# A minibinder against a Methanomethylovorans RNA-binding protein

The target was an RNA-binding protein involved in rRNA processing in Methanomethylovorans, and the sequence used may be a single domain of it. Its binding site lay mostly on strands and neighbouring loops, where aromatic and aliphatic side chains sat among polar groups.

Target sequence: MRDMKRLGTVLHAFGNGTLIIQGDDKAPKGEKPHVNSSVMDKTVKRIGKVTNYFGPVANPYYTVKLDRKVNTLEARHYLNERLYVQ

Starting binder, 88 residues: MTLDEIFEAAVDTNNKILAGNYDRETVIRLRDLLKMFAERVEKEEREGPEEGDYYFEADHLFGIIDQIKEDVSKALAGDKELLDIFLQ

The two are predicted to dock like this:
């Protein structure tokens, strides 16, 4: 993997291990932008996967399902942090 | 308020409650925002969005509402009065 692309900033963390991401770049062209991409933090640690999107087509919100190893306290520490894909 | 403004207001208010930074008015506000959000999702599913290009699946957004309710109800479990207000 040569480069990570910005996904957006964590807006919210649910207790069930789902994050809401506010996209901060224009969504890539095509259907279901970023869906199924691996999600990494700034240290290049894989933490989950993009599962869905919604909102403005040009700049959507994304949902991320965190890997089971990421606990609730760790998930909340990602609030306001930028996350990356691929 | 647009659909995404309602959503973001609900998330901001939810975050205050989960952080312990809330009072009675905060809880009432979230309850009302979630009702407003659900009503707007139903309206836009039925009629389409009024402006702009929006994408959503209604069941996905209803699931998000339910998860907010679950998380907040757990946060308020030690305050029966506020929990009762929230669930109204």
């Amino acid at each position: 993997m040569r480069d990570m692309k910005r996904l957006g900033t964590v807006l919210h963390a649910f207790g069930n291990g789902t994050l809401i991401i506010q996209g901060d770049d224009k969504a890539p062209k095509g259907e279901k932008p970023h869906v199924n991409s691996s999600v990494m933090d700034k240290t290049v640690k894989r933490i989950g996967k993009v599962t869905n999107y919604f909102g403005p087509v040009a700049n959507p919100y994304y949902t991320v399902k965190l890997d089971r190893k990421v606990n609730t306290l760790e998930a909340r520490h990602y609030l306001n942090e930028r996350l990356y894909v691929q | 308020m647009t659909l995404d403004e309602i959503f973001e207001a609900a998330v901001d208010t939810n975050n205050k409650i989960l952080a312990g930074n809330y009072d009675r008015e905060t809880v009432i506000r979230l309850r009302d925002l979630l009702k407003m959000f659900a009503e707007r999702v139903e309206k836009e599913e039925r009629e389409g969005p009024e402006e702009g290009d929006y994408y959503f699946e209604a069941d996905h957004l209803f699931g998000i509402i339910d998860q907010i309710k679950e998380d907040v109800s757990k946060a308020l479990a030690g305050d029966k009065e506020l929990l009762d207000i929230f669930l109204q």

All structures and changes in binding described here came from computation, with nothing measured experimentally. Each variant was made from, and compared with, the best design so far, called the incumbent.

## Helix 3 and the target's Phe14 region

The replacement D71Y changed an aspartate in binder helix 3 that hydrogen-bonded to the backbone of target Gly15. For this binder, D71Y was predicted to hinder binding severely, and it was dropped. The variant could not be placed reliably on the target, so no contacts were available to explain the loss.

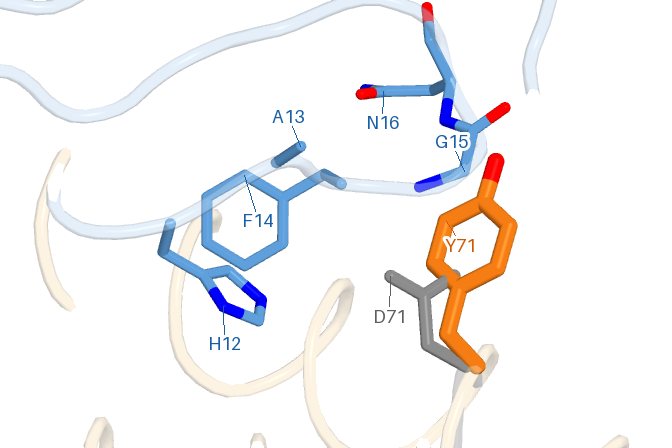
D71Y overlaid on the earlier design's pose near target Phe14, Gly15 and Asn16, with the old side chain gray, the new one orange and target residues blue. Only one of the repeated predictions is pictured each time, with dashes for its possible hydrogen bonds; the text follows the consensus of the predictions, so the two can differ.

I64Q put an amide in place of a helix 3 isoleucine that lay against target Phe14 and Phe54. Relative to the incumbent, it probably bound about the same in the model, and it was not kept. Glutamine touched both rings, perhaps using its methylene groups as a substitute for the isoleucine surface.

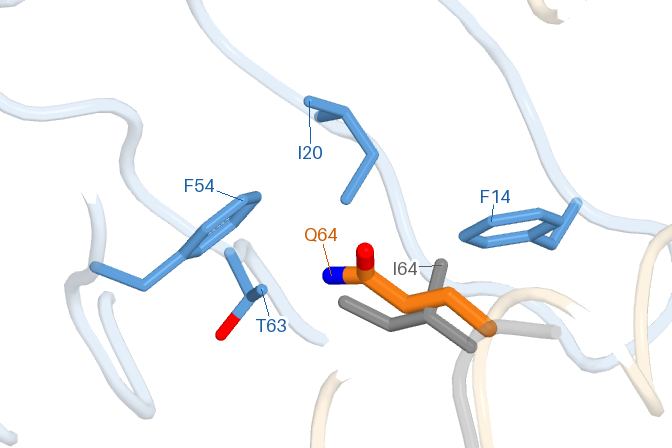
I64Q with target Phe14, Ile20, Phe54 and Thr63.

The next variant paired N14E in helix 1 with D71Y. Binder Asn14 had hydrogen-bonded to target His12, and binder Asp71 to target Gly15. The prediction for the pair was a setback, and neither was kept. The glutamate still bonded to His12 and also pressed against it, while the tyrosine rested on target Phe14 and Gly15 without the backbone bond. Its earlier result made D71Y the suspect, although N14E was not isolated.

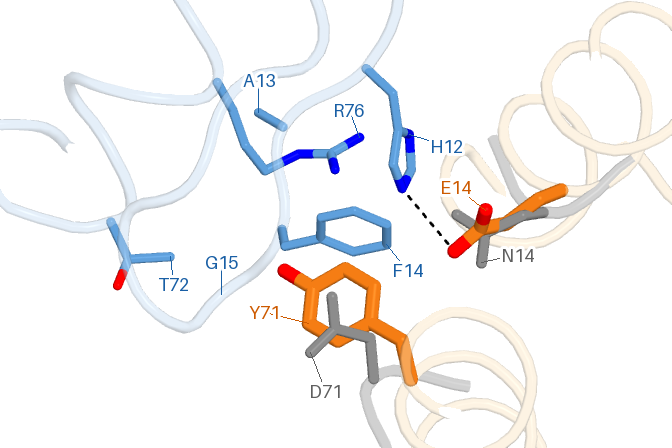
N14E and D71Y with target His12, Phe14, Gly15 and Arg76.

## Around target Phe54 and the adjoining loop

F7I replaced a helix 1 ring that touched target Ile20, Phe54 and Tyr61. Introduced into this binder, it was a neutral change for predicted binding, so Phe7 stayed. Isoleucine reached only Phe54 of the three, suggesting that a fairly large aliphatic side chain could suffice without matching the ring's reach.

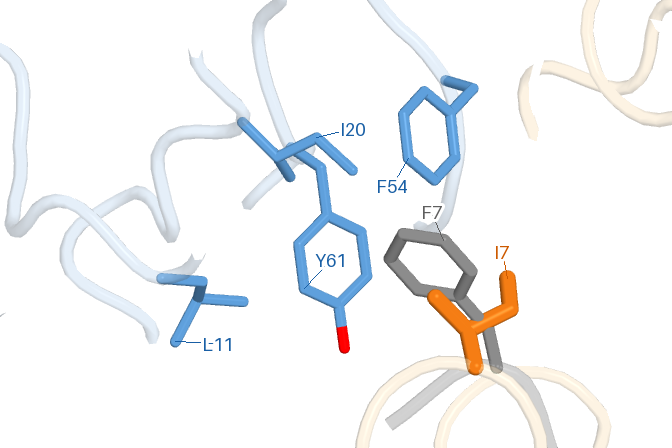
F7I with target Leu11, Ile20, Phe54 and Tyr61.

D53L altered a binder loop residue that leaned on target Val57 and shared a backbone hydrogen bond with it. The replacement was computed to be binding-neutral and was set aside. Leucine lost the packing but preserved the bond. A link between two backbones needs no particular side chain, which probably explained the tolerance.

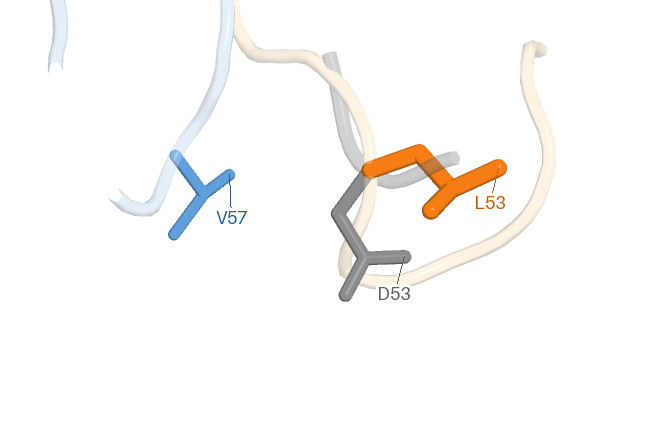
D53L beside target Val57.

L61R placed a charge in helix 3, where binder Leu61 had rested on target Phe54. Relative to the incumbent, this variant was expected to bind far worse, and it was discarded. No dependable bound arrangement emerged. One plausible cause was the cost of stripping water from arginine at a hydrophobic contact.

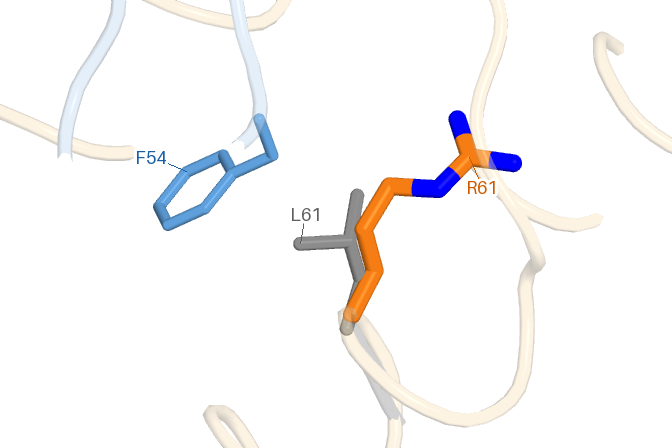
L61R overlaid on the earlier design's pose beside target Phe54.

## Helices 1 and 3 and the binder's N-terminus

N14Q lengthened the binder amide that hydrogen-bonded to target His12. The modelled result was a neutral change, and Asn14 remained. Glutamine retained the bond and added packing against the histidine, so the position appeared to accept either length of amide.

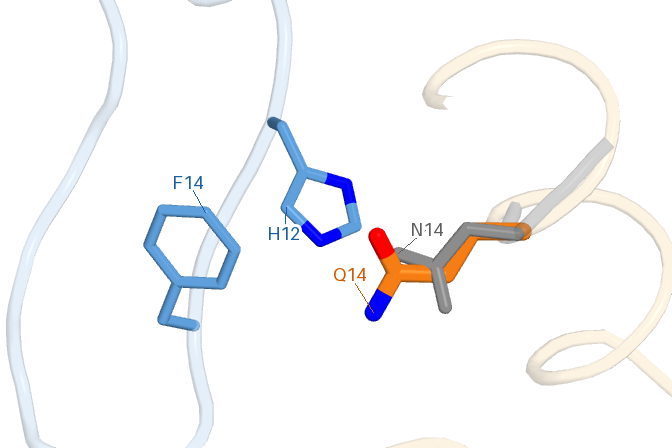
N14Q with target His12 and Phe14.

F7W enlarged the binder ring that met target Ile20, Phe54 and Tyr61. In this binder, it was a setback for predicted binding and was not retained. Tryptophan touched the same three residues, so its contacts did not explain the decline. The bulkier indole may have fitted the space less comfortably.

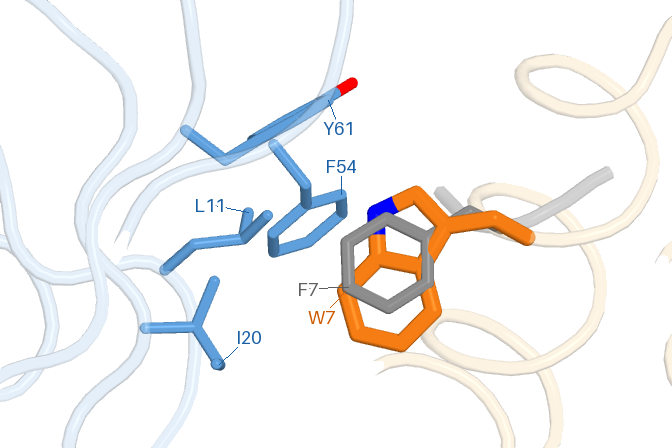
F7W with target Leu11, Ile20, Phe54 and Tyr61.

D71V exchanged the binder aspartate bonded to target Gly15 for a small, branched hydrophobe. It was predicted to hinder binding, and Asp71 stayed. Valine touched target Phe14 but could not form the hydrogen bond. As with tyrosine, nonpolar contact seemed a poor trade for a polar partner to the target backbone.

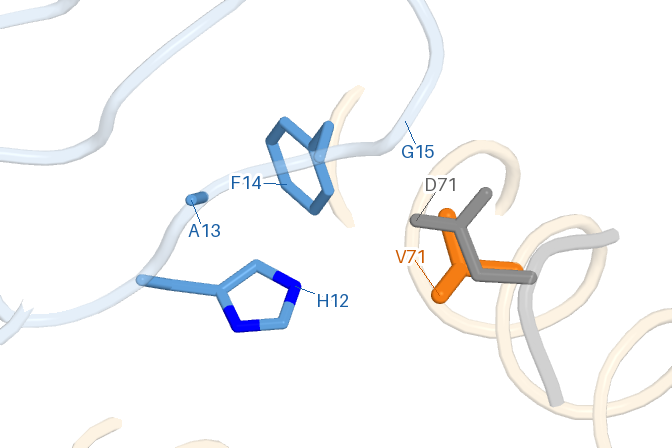
D71V with target His12, Ala13, Phe14 and Gly15.

T2S removed a methyl group near the binder's N-terminus, where Thr2 had no lasting contact with the target. Relative to the incumbent, it probably bound better in the model, and it became the new incumbent. Serine made no persistent contact either, and binder Ile64 lost touch with target Phe14. The contacts did not account for the gain.

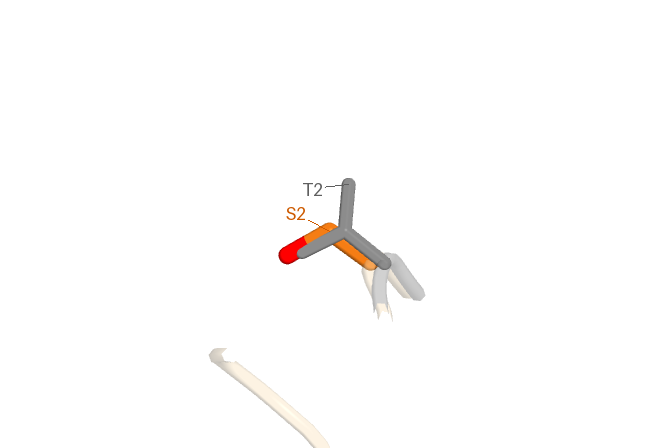
T2S, with no target residue near enough to be drawn.

On this Ser2 background, F7V shrank the binder side chain that spanned target Ile20, Phe54 and Tyr61. The computed outcome was a large setback, and the variant was dropped. Valine retained only Phe54, and the binder shifted on the target. Since isoleucine had been tolerated with that same lone contact, valine may have fallen below the bulk needed to seat helix 1.

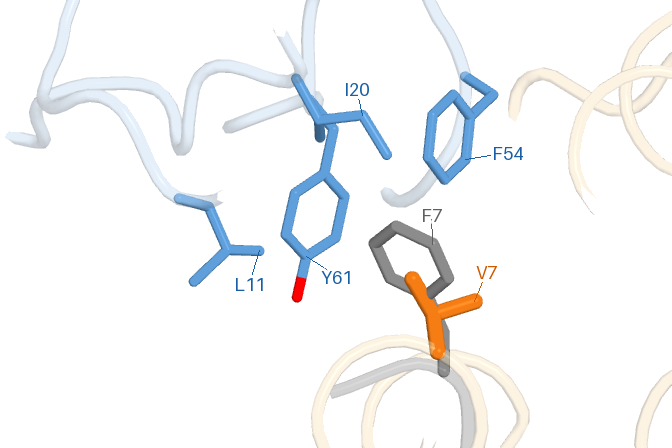
F7V with target Leu11, Ile20, Phe54 and Tyr61.

V11L and I64L were made together. In helix 1, Val11 had touched target Leu11 and His12, while in helix 3, Ile64 had touched target Phe54. Introduced into this binder, the pair was an improvement for predicted binding, and both were carried forward. Binder Leu11 additionally reached target Ile20, and binder Leu64 met target Phe14 as well as Phe54. Fuller coverage of the hydrophobic strands was a likely reason, though this variant alone could not apportion the credit.

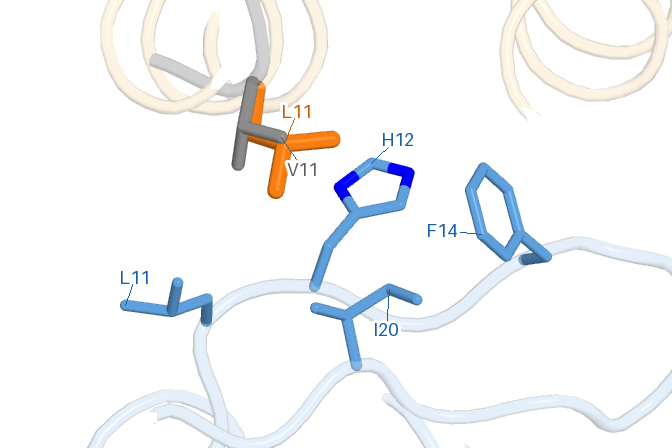
V11L with target Leu11, His12, Phe14 and Ile20.

## The surface around target Tyr61 and Gln22

E8Y in helix 1 was combined with Y55L in the loop. Binder Glu8 had hydrogen-bonded to target Gln22 and Tyr61 and lain against the latter. Binder Tyr55 had contacted target Pro33, Tyr53, Phe54, Val57 and Pro60, with a backbone bond to Gly55. Together the replacements were predicted to hinder binding, and both were dropped. The new Tyr8 touched only target Leu11, while Leu55 kept all its predecessor's partners except Pro33. Either replacement could have been responsible.

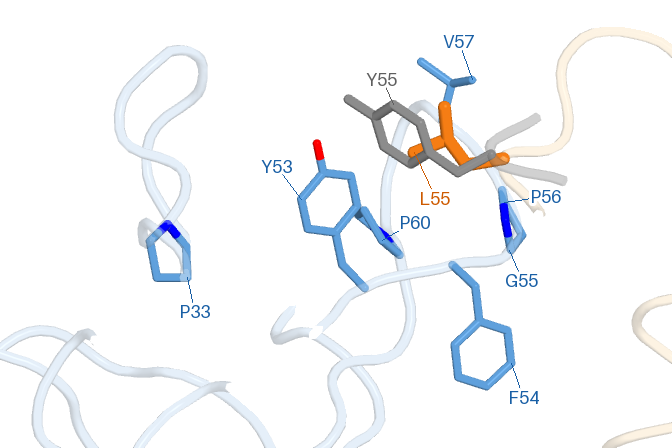
Y55L with target Pro33, Tyr53, Phe54, Gly55, Val57 and Pro60.

E8H changed only the binder glutamate that bonded to target Gln22 and Tyr61. Compared with the incumbent, it probably bound worse in the model, and it was not kept. Histidine preserved both bonds and added contact with target Leu11, and binder Asp4 gained a bond to target Tyr61. These contacts offered no explanation, although a ring may sit awkwardly at this position.

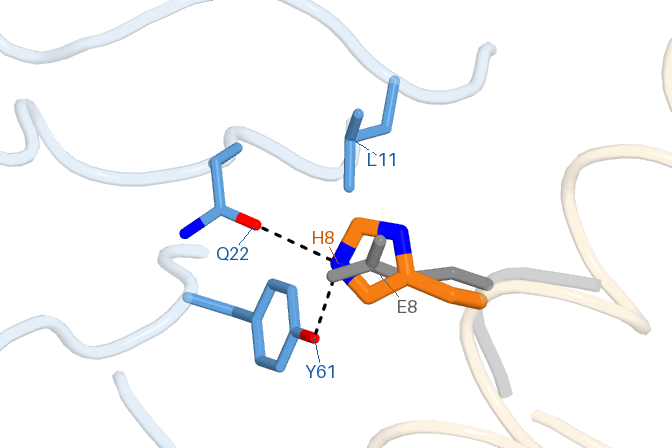
E8H with target Leu11, Gln22 and Tyr61.

## Helix 3 beside target Phe14 and Gly15

L64I restored the original binder residue where leucine touched target Phe14 and Phe54. The prediction for this reversal was a neutral change, and Leu64 stayed. Isoleucine gave up the Phe14 contact at no evident cost, which pointed to V11L as the main source of the earlier paired gain.

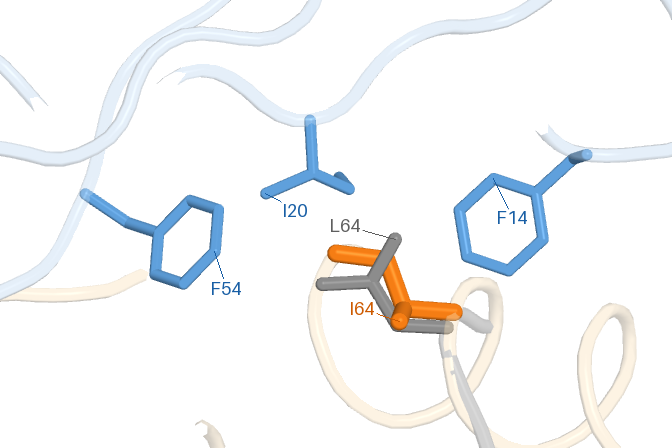
L64I with target Phe14, Ile20 and Phe54.

D71R reversed the charge of the binder residue bonded to the backbone of target Gly15. In this binder, it was a major setback for predicted binding and was discarded. The model found no trustworthy placement for it. Like tyrosine and valine, arginine presumably could not stand in for a short carboxylate accepting a backbone hydrogen bond. Repulsion from nearby target Arg76 may also have contributed.

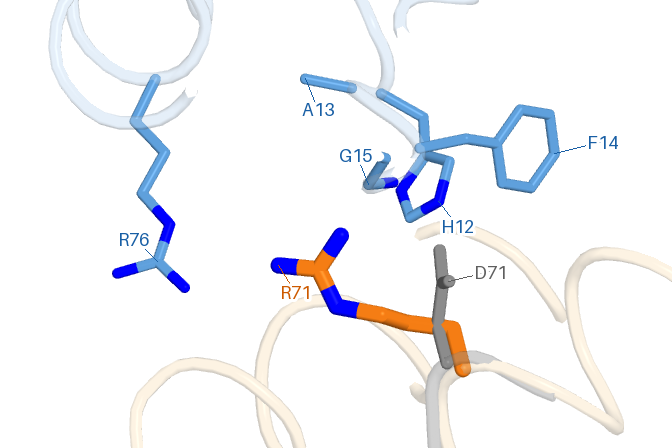
D71R overlaid on the earlier design's pose near target Phe14, Gly15 and Arg76.

## The target's Tyr61 and Phe54 rings

E8I put a hydrophobe in place of the binder glutamate that bonded to target Gln22 and Tyr61. For this binder, it was computed to be binding-neutral, and Glu8 remained. Isoleucine lost both bonds but still lay against Tyr61. Taken with the histidine result, this suggested that those bonds were not what decided the outcome at this position.

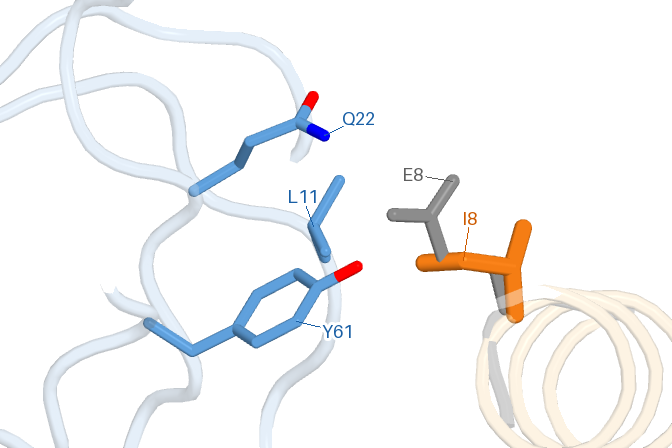
E8I with target Leu11, Gln22 and Tyr61.

D4L was then combined with E8I in helix 1. Binder Asp4 had touched target Pro56 and Tyr61, and Glu8 had bonded to target Gln22 and Tyr61. Relative to the incumbent, the pair was expected to bind about the same, and it was not adopted. Leu4 added contacts with target Phe54 and Gly55, and Ile8 again touched only Tyr61. Binder Phe7 lost contact with target Ile20, so packing may simply have been redistributed.

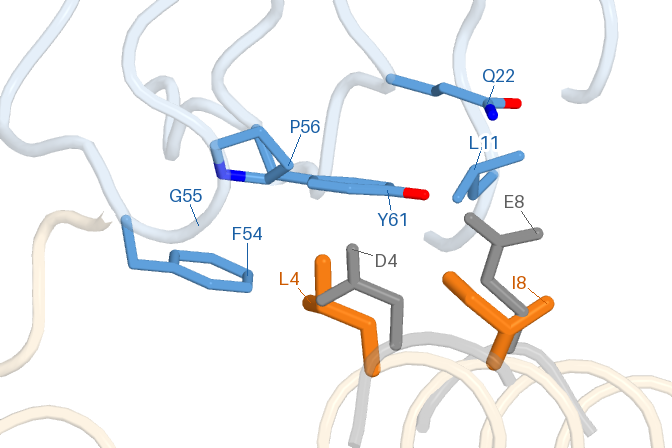
D4L and E8I with target Gln22, Phe54, Gly55, Pro56 and Tyr61.

L61W introduced an indole in helix 3, where binder Leu61 rested on target Phe54. The predicted result was an improvement, and the variant became the incumbent. Tryptophan had the same single partner, while binder His60 lost its contact with target Asn52. A broader nonpolar face against Phe54 was a plausible reason, consistent with the poor prediction for charged arginine here.

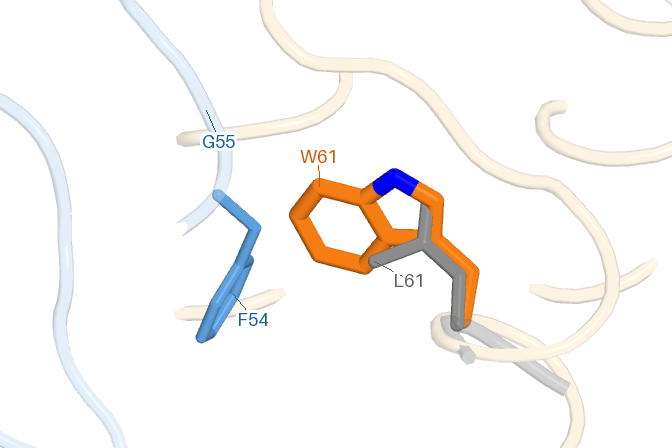
L61W with target Phe54 and Gly55.

## The whole interface

The best design carried T2S, V11L, L61W and I64L. It was predicted to bind far better than the starting binder, and its interface was modelled with confidence.

Final sequence: MSLDEIFEAALDTNNKILAGNYDRETVIRLRDLLKMFAERVEKEEREGPEEGDYYFEADHWFGLIDQIKEDVSKALAGDKELLDIFLQ

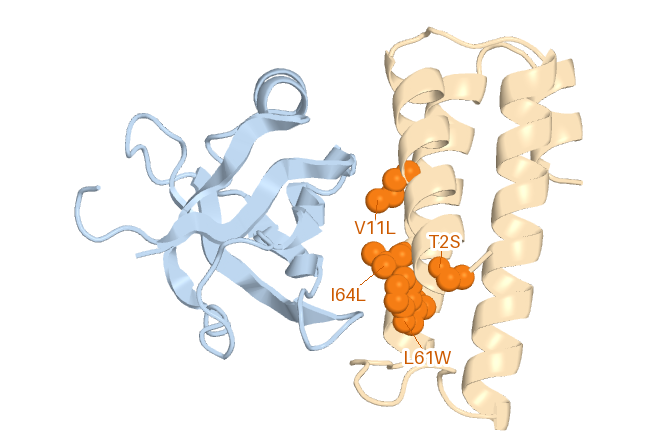
The final complex, with the target pale blue, the binder pale orange and the side chains that differ from the start shown as orange spheres.

The predictions favored hydrophobic cover over target Phe54, Ile20 and Phe14. That meant tryptophan at binder position 61, leucine at 11, and phenylalanine or isoleucine at 7. Position 64 was more forgiving, accepting leucine, isoleucine or glutamine. Serine was preferred at position 2, for no reason visible in the contacts.

Among polar contacts, the predictions most clearly favored binder Asp71 facing the backbone of target Gly15. Asparagine or glutamine at binder position 14 served target His12. The binder loop held target Val57 and Gly55 through the backbones of positions 53 and 55, and position 53 tolerated leucine. Aliphatic side chains at binder positions 4 and 8 brought no predicted gain.

The replacements to avoid, by these predictions, were tyrosine, valine or arginine at binder position 71, arginine at 61, valine or tryptophan at 7, histidine at 8, and the combination of E8Y with Y55L.